# Substitutions in an antibody Fv against a phage gp6-like head-tail connector protein

The surface that this binder covers is mostly one helix of the phage gp6-like head-tail connector protein from Eubacteriales, together with the loop after it and a few residues from nearby helices. It offers a tyrosine at one end, leucines and glutamines in the middle, and two glutamates at the other end.

Target sequence: MDKQKVKEYLRVDFDEDDGIIEQMMAAAENYIIAAVGKYDSSNEKANMLFMALVQDLYDNRTLMVTEQQKKRMSYTFGSIILQLQLQYEEVT

Starting Fv sequences: VH: QVQLQQSGPRLVRPSQTLSLTCAISGDSISKSKSALSWIRQSPSRGLEWLGRTFVRRKSRDDYAVSVKSRITVNPDTSRNQFTLQLNSVTPEDTALYYCARLVLLDDEDNVLTEYWGQGTLVTVSS VL: QSALTQPASVSGSPGQSITISCTGTSSDIELSDLISWYQQHPDKAPKVLLYEVSKRPSGVSSRFSGSKSGNTASLTISGLQAEDQADYHCSSGAADPGQVFGGGTKLTVL

Backbone model:
Amino acid sequence: MDKQKVKEYLRVDFDEDDGIIEQMMAAAENYIIAAVGKYDSSNEKANMLFMALVQDLYDNRTLMVTEQQKKRMSYTFGSIILQLQLQYEEVT
Amino acid sequence: QVQLQQSGPRLVRPSQTLSLTCAISGDSISKSKSALSWIRQSPSRGLEWLGRTFVRRKSRDDYAVSVKSRITVNPDTSRNQFTLQLNSVTPEDTALYYCARLVLLDDEDNVLTEYWGQGTLVTVSS
Amino acid sequence: QSALTQPASVSGSPGQSITISCTGTSSDIELSDLISWYQQHPDKAPKVLLYEVSKRPSGVSSRFSGSKSGNTASLTISGLQAEDQADYHCSSGAADPGQVFGGGTKLTVL
């Protein structure tokens, strides 16, 4: 996911937060990998989950995904997470 | 037509391991996007989800907190089946055990279907 | 004890509509779209009627509909028929970990 697109989503038009936004983006990606198995940045469902988590981290100024945030994400985006978990079951 | 057929003992002694098998016919567990689960039912607790495995992603198995230390769910793709193992059983584990398979039929519209086995009543008693 | 609360029983006459409620926390109901309903006839396994609040699998009658408002999910059965007499269970699932069920509702058709 491109940092400039993330900044546009967050409606941030200044650069002072670039460092923490990058850390929040890395934290969001790591959450998705743990929850789903991989992060495919070409997948629209995965990107919806990524952007929602980065928004939550930015709104709360947290640099790590907490257990409370993990619970909130799994309840709020449970259908998307389950869909991604099923989609990434490899089939032949 | 997909069917889940359960087998396993109906009586287990306290402290032993409960082992149940769920065999799937009409579809391959290795060739479909599915999750394999065990659920049990008792008069006092109703339906209780126990655990789930995703066949291709070995690190994504999830178990209910109440049984997490004692439970394993294992797929066996060569026999097209999956098993429940529940260690150190007590009389509180007496229940009707079901296997279930959730299948993703259409990624774009998120069309799901869910198949359940017939149930196996397991009594844990001396 | 069930994490989701359902009435223990409901009743209706043939042709009527009835609604079964399922109440939980905001995490389990209000914020979750992984809400399912199951029908269970005596001595049979549960059968899924609805998933993702209101989606019907192939082969399920359009007489079964689902909705949610706040912390309550609802199953509505219109045009009640004798074969609808069964137990009905709601569930809420987060993707991680698993699923919770309501205590079940016995529907009697009089």

Numbering runs sequentially along each chain, without an antibody scheme. Binder residues are labelled heavy-chain or light-chain, and all others belong to the target. Initially the light chain covers S74 to I81, while the heavy chain covers L82 to E90 and reaches A35, V36 and K45. All structures and binding effects here come from computation and would have to be confirmed by experiment.

## Round 1: heavy-chain L102V

Heavy-chain L102V gives a poorer predicted binder than the starting design. The leucine, in CDR-H3, rests against L82 in the middle of the helix. With valine, the complex cannot be modelled reliably, so its contacts are unknown. A plausible inference is that the shorter side chain falls short of this hydrophobic patch.

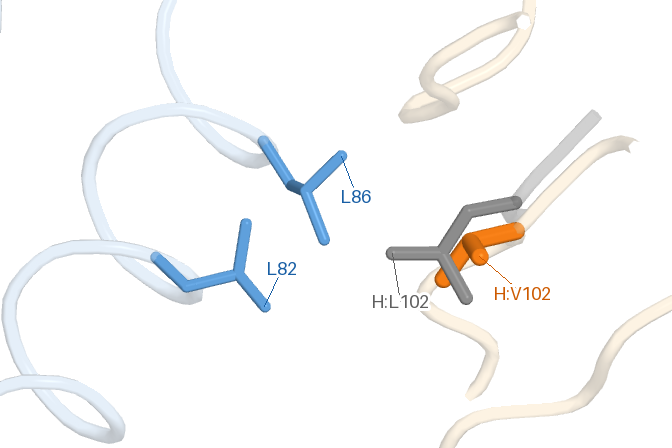
Heavy-chain L102V beside L82 and L86, with the old side chain gray, the new one orange and target residues blue. Here and below, any dashes link polar atoms that lie close in one sampled model; the description keeps to bonds found in a majority of the models.

## Round 2: heavy-chain F54V

In CDR-H2, heavy-chain F54V is predicted to be harmful. The phenylalanine lies across L82, Q85, L86 and E89, and the valine variant has no dependable placement on the target. Valine is also hydrophobic, but it probably cannot cover the area that the ring spans. The starting design stays.

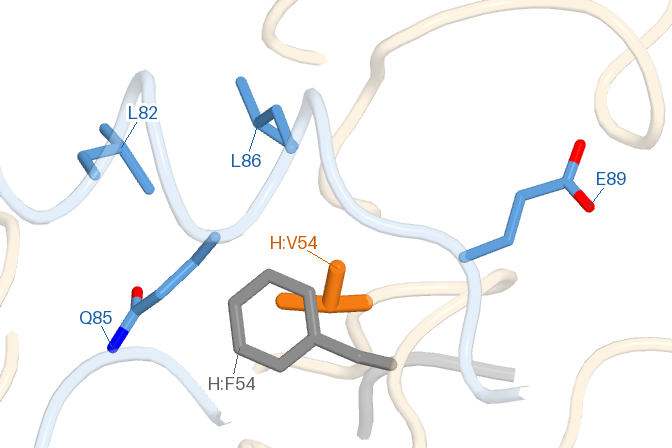
Heavy-chain F54V with L82, Q85, L86 and E89.

## Round 3: light-chain S32R

Light-chain S32R makes a far better predicted binder and becomes the best design so far. Serine at this CDR-L1 position only grazes Y75, whereas arginine lies against it. A long side chain ending in a flat, positive group suits an aromatic ring, which may explain the gain.

Elsewhere, light-chain L31 gains a backbone-to-backbone hydrogen bond with T76, and heavy-chain R57 and R60 gain bonds to the backbones of Y88 and A34, respectively. Light-chain A94 loses its contact with Y75.

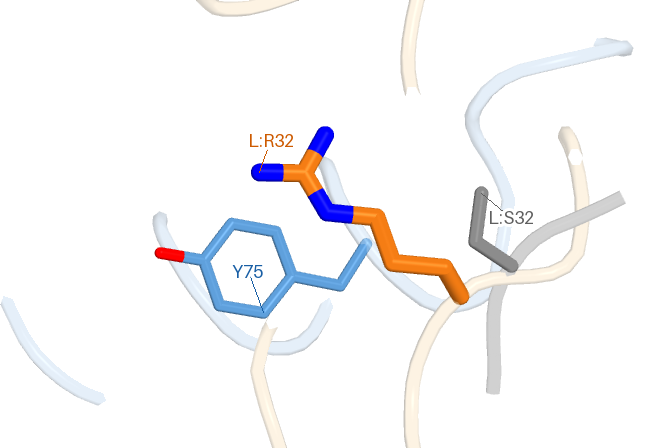
Light-chain S32R next to Y75.

## Round 4: heavy-chain E108P

Against the new best design, heavy-chain E108P is predicted to be very harmful. Neither residue at this CDR-H3 position touches the target steadily. However, neighbouring heavy-chain D107 loses its backbone hydrogen bond to K45 and its contact with Q87, and heavy-chain R57 loses its bond to V36. Proline restricts the backbone, so it may reshape the loop that positions other residues.

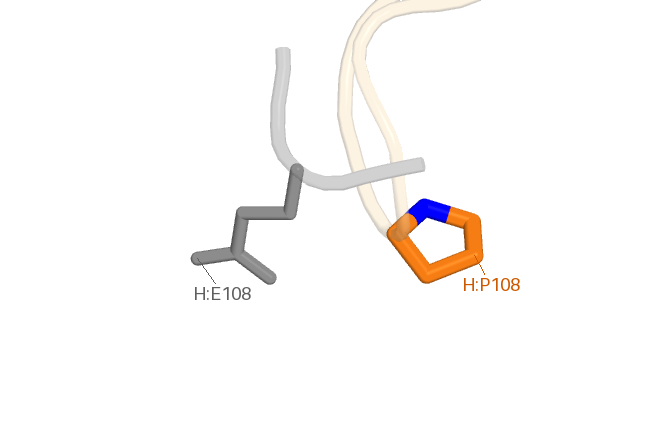
Heavy-chain E108P, with the old binder laid onto the new pose and no target residue close enough to draw.

## Round 5: light-chain L34P

A far poorer predicted binder results from light-chain L34P. The CDR-L1 leucine covers G78 and S79, where glycine's lack of a side chain leaves room for a close approach. The proline variant yields no trustworthy model of the complex. Lost nonpolar cover and a distorted loop could both contribute.

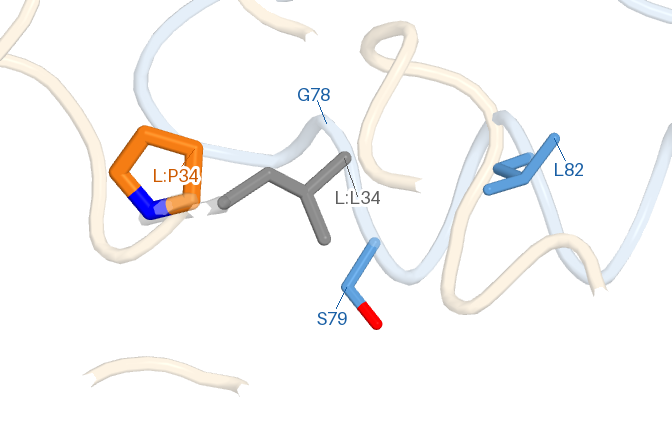
Light-chain L34P laid onto the earlier design's pose, near G78, S79 and L82.

## Round 6: light-chain R32F

Light-chain R32F is predicted to do great harm. It replaces the arginine lying against Y75, and the binder's position becomes uncertain. Two aromatic rings can pair well, but arginine outranks both serine and phenylalanine here, suggesting that its reach, flexibility or charge matters more than bulk.

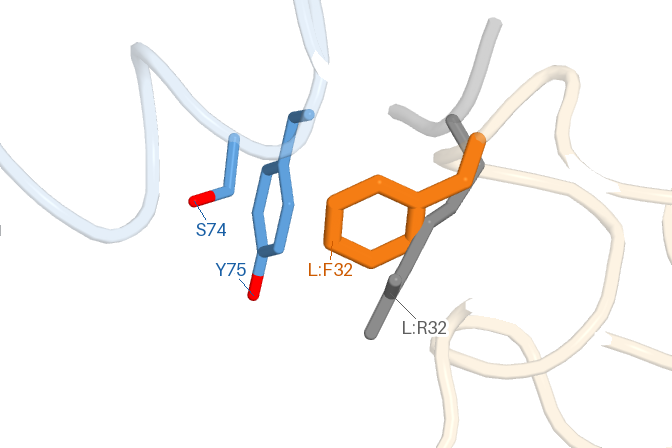
Light-chain R32F with S74 and Y75.

## Round 7: heavy-chain S59G

With heavy-chain S59G, the Fv is a much poorer predicted binder. The CDR-H2 serine forms a hydrogen bond to E90, while the glycine variant has no reliable bound structure. Glycine removes the hydroxyl and frees the backbone, and either effect might loosen the hold on the target's acidic loop.

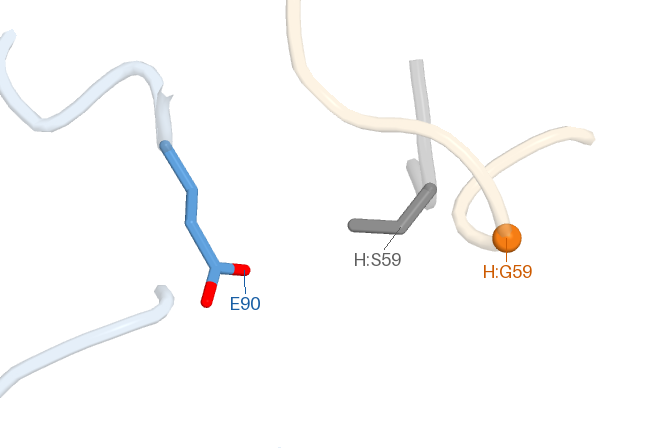
Heavy-chain S59G beside E90.

## Round 8: light-chain L34N

Light-chain L34N is predicted to be strongly harmful. Asparagine keeps the contact with S79 but loses G78. Light-chain D33 gains contact with S79 and light-chain E52 gains a hydrogen bond to Q83, without rescuing the design. Since both proline and this similarly sized polar residue fare badly, the site appears to prefer leucine's nonpolar shape.

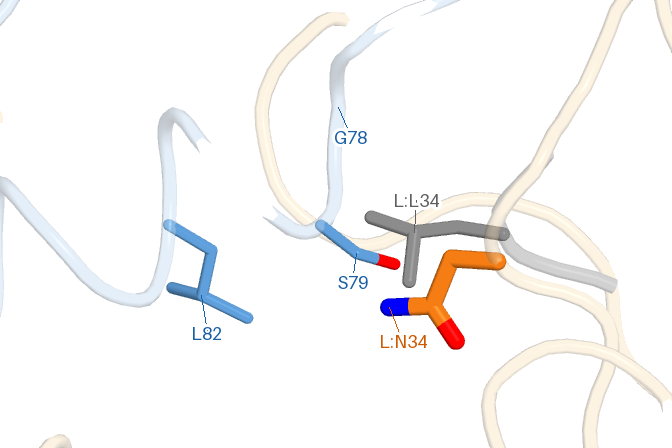
Light-chain L34N with G78, S79 and L82.

## Round 9: light-chain D33L

The substitution light-chain D33L produces a far poorer predicted binder. This CDR-L1 aspartate pairs its backbone with that of Y75, touches T76, F77 and G78, and forms hydrogen bonds to the backbones of G78 and S79. The leucine variant cannot be placed with confidence. Its side chain cannot accept hydrogen bonds from backbone amides, which likely costs the loop an anchor.

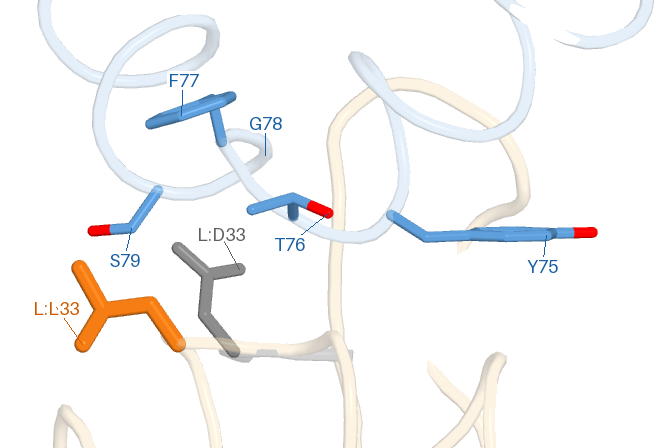
Light-chain D33L along the target stretch from Y75 to S79.

## Round 10: heavy-chain R57N

Heavy-chain R57N is predicted to be helpful and joins light-chain S32R in the best design so far. The CDR-H2 arginine bonds to the backbones of V36, Y88 and E89 and lies along Y88 to E90. Asparagine keeps the V36 bond and the Y88 contact, gives up the rest, and adds a bond to the Q85 backbone.

Heavy-chain R60 trades its contacts with A35 for one with Q85, while light-chain D33 and A95 gain contact with S79 and I81, respectively. The compact amide may let the whole Fv settle better against the helix.

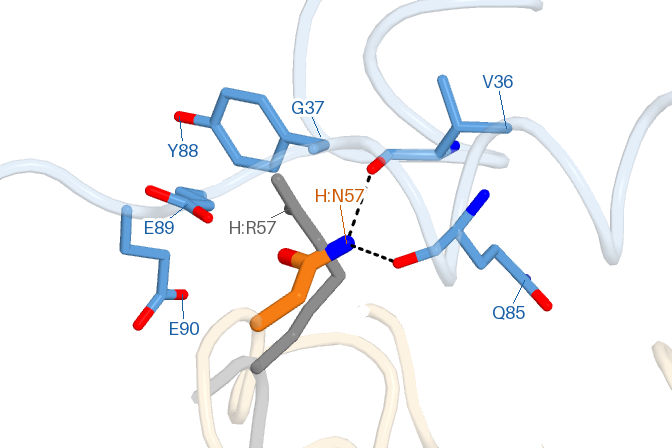
Heavy-chain R57N among V36, Q85, Y88, E89 and E90.

## Round 11: heavy-chain D107L

Heavy-chain D107L is predicted to be harmless, but brings no clear gain and is not kept. Leucine preserves the backbone hydrogen bond to K45 and still leans on Q87. The hydrogen bond to Q87 disappears, as does the contact of light-chain A95 with I81. This CDR-H3 position seems to depend more on its backbone than on its charge.

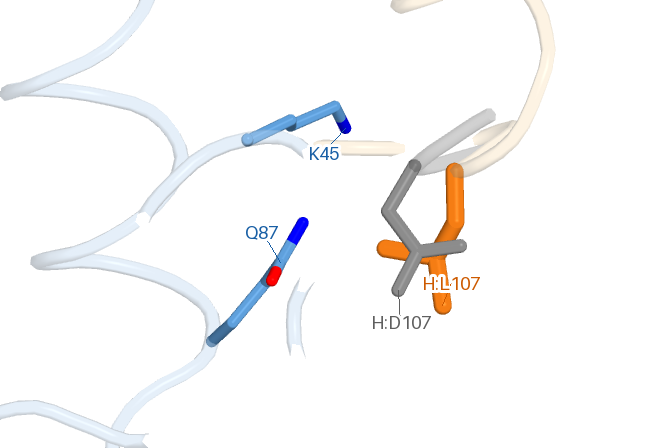
Heavy-chain D107L with K45 and Q87.

## Round 12: light-chain P97F

Light-chain P97F gives a better predicted binder and is carried forward. Neither residue at this CDR-L3 position makes lasting contact with the target. Adjacent light-chain D96, however, now touches S74 and forms a hydrogen bond to it, and heavy-chain L112 meets Q83. The benefit is presumably indirect, perhaps because replacing proline lets the loop adjust.

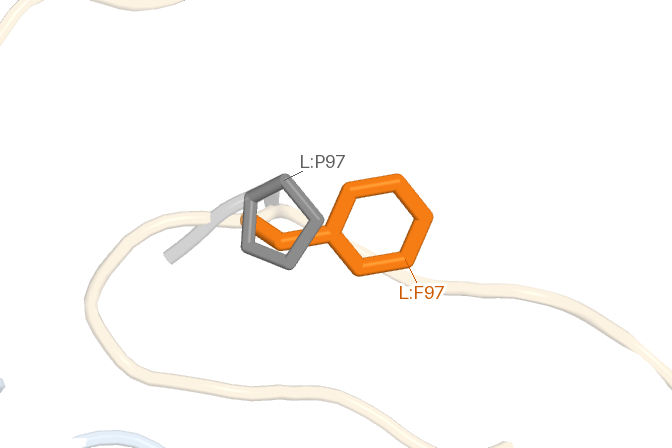
Light-chain P97F, with no target residue near enough to be shown.

## Round 13: heavy-chain R56L

Compared with the best design so far, heavy-chain R56L is a poorer predicted binder. Leucine at this CDR-H2 position retains the contact with E89 and the backbone pairing with E90, but loses the salt bridge to E89. That points to positive charge as the useful feature opposite the acidic loop.

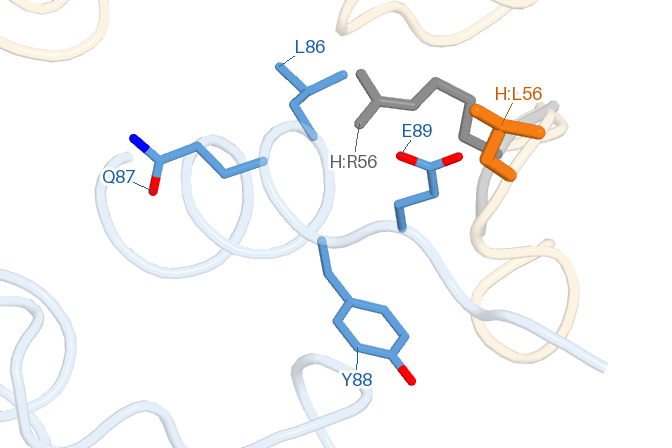
Heavy-chain R56L near L86, Q87, Y88 and E89.

## Round 14: heavy-chain R52I

Heavy-chain R52I is predicted to be harmful. The CDR-H2 arginine only brushes L82, and isoleucine has no steady contact, so direct contacts explain little. Farther away, light-chain D33 loses packing against S79, light-chain L34 leaves L82, and light-chain D96 loses its bond to S74. The arginine may help hold the two chains' loops in place.

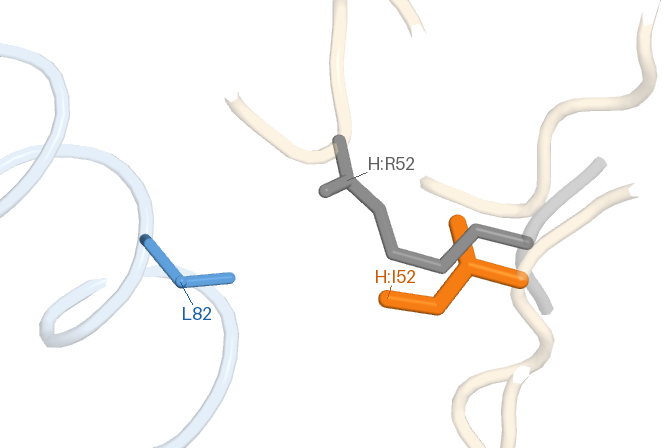
Heavy-chain R52I beside L82.

## Round 15: light-chain D33P

Light-chain D33P makes a much poorer predicted binder. Proline touches only G78, losing the hydrogen bonds to Y75, G78 and S79. Heavy-chain S59 and D107 also lose hydrogen bonds to E90 and Q87, respectively, and heavy-chain L102 leaves L86. Like leucine, proline lacks the carboxylate, which supports the inference that aspartate's polar contacts matter.

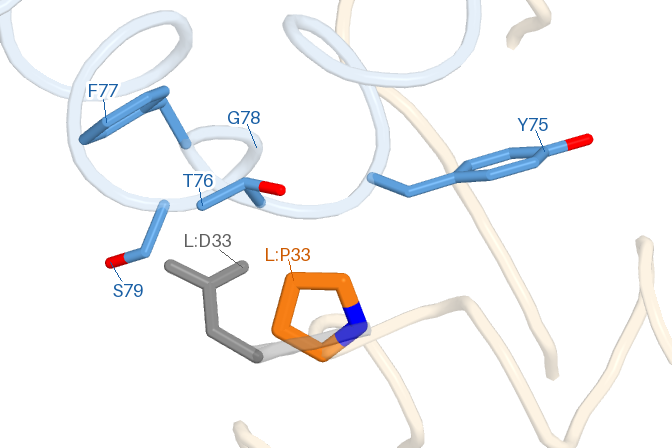
Light-chain D33P with Y75, T76, F77, G78 and S79.

## The final design: light-chain S32R/P97F and heavy-chain R57N

The best design overall combines light-chain S32R/P97F with heavy-chain R57N. It is a far better predicted binder than the start, and its interface is modelled with confidence.

Final Fv sequences: VH: QVQLQQSGPRLVRPSQTLSLTCAISGDSISKSKSALSWIRQSPSRGLEWLGRTFVRNKSRDDYAVSVKSRITVNPDTSRNQFTLQLNSVTPEDTALYYCARLVLLDDEDNVLTEYWGQGTLVTVSS VL: QSALTQPASVSGSPGQSITISCTGTSSDIELRDLISWYQQHPDKAPKVLLYEVSKRPSGVSSRFSGSKSGNTASLTISGLQAEDQADYHCSSGAADFGQVFGGGTKLTVL

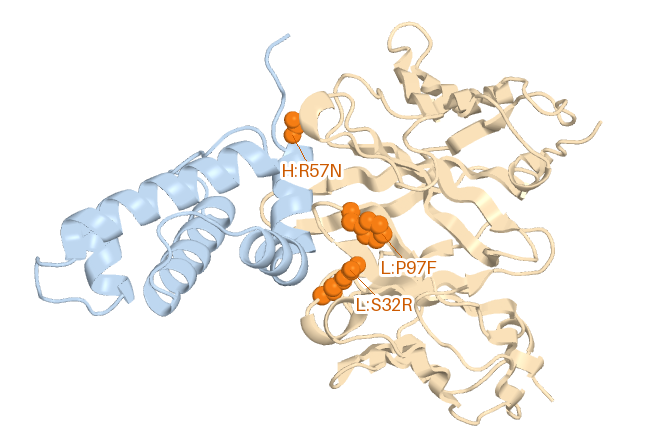
The whole final complex, with the target pale blue, the binder pale orange and side chains that differ from the start as orange spheres.

## What this target wants from a binder

Around Y75 to S79, the predictions favor arginine at light-chain 32 against the tyrosine, aspartate at light-chain 33 to bond with the target backbone, and leucine at light-chain 34. Over L82 and L86, they favor large hydrophobic side chains, as in heavy-chain F54 and L102. Toward the acidic loop, they prefer a positive charge at heavy-chain 56, a compact amide at heavy-chain 57 and a hydroxyl at heavy-chain 59.

Positions with little direct contact also count: the predictions favor phenylalanine over proline at light-chain 97 and arginine over isoleucine at heavy-chain 52. Heavy-chain 107, which does touch the target, accepts either aspartate or leucine. The changes to avoid, by these predictions, are shrinking the central hydrophobic residues, making light-chain 32 or 33 nonpolar, making light-chain 34 polar, and placing proline at light-chain 33, light-chain 34 or heavy-chain 108.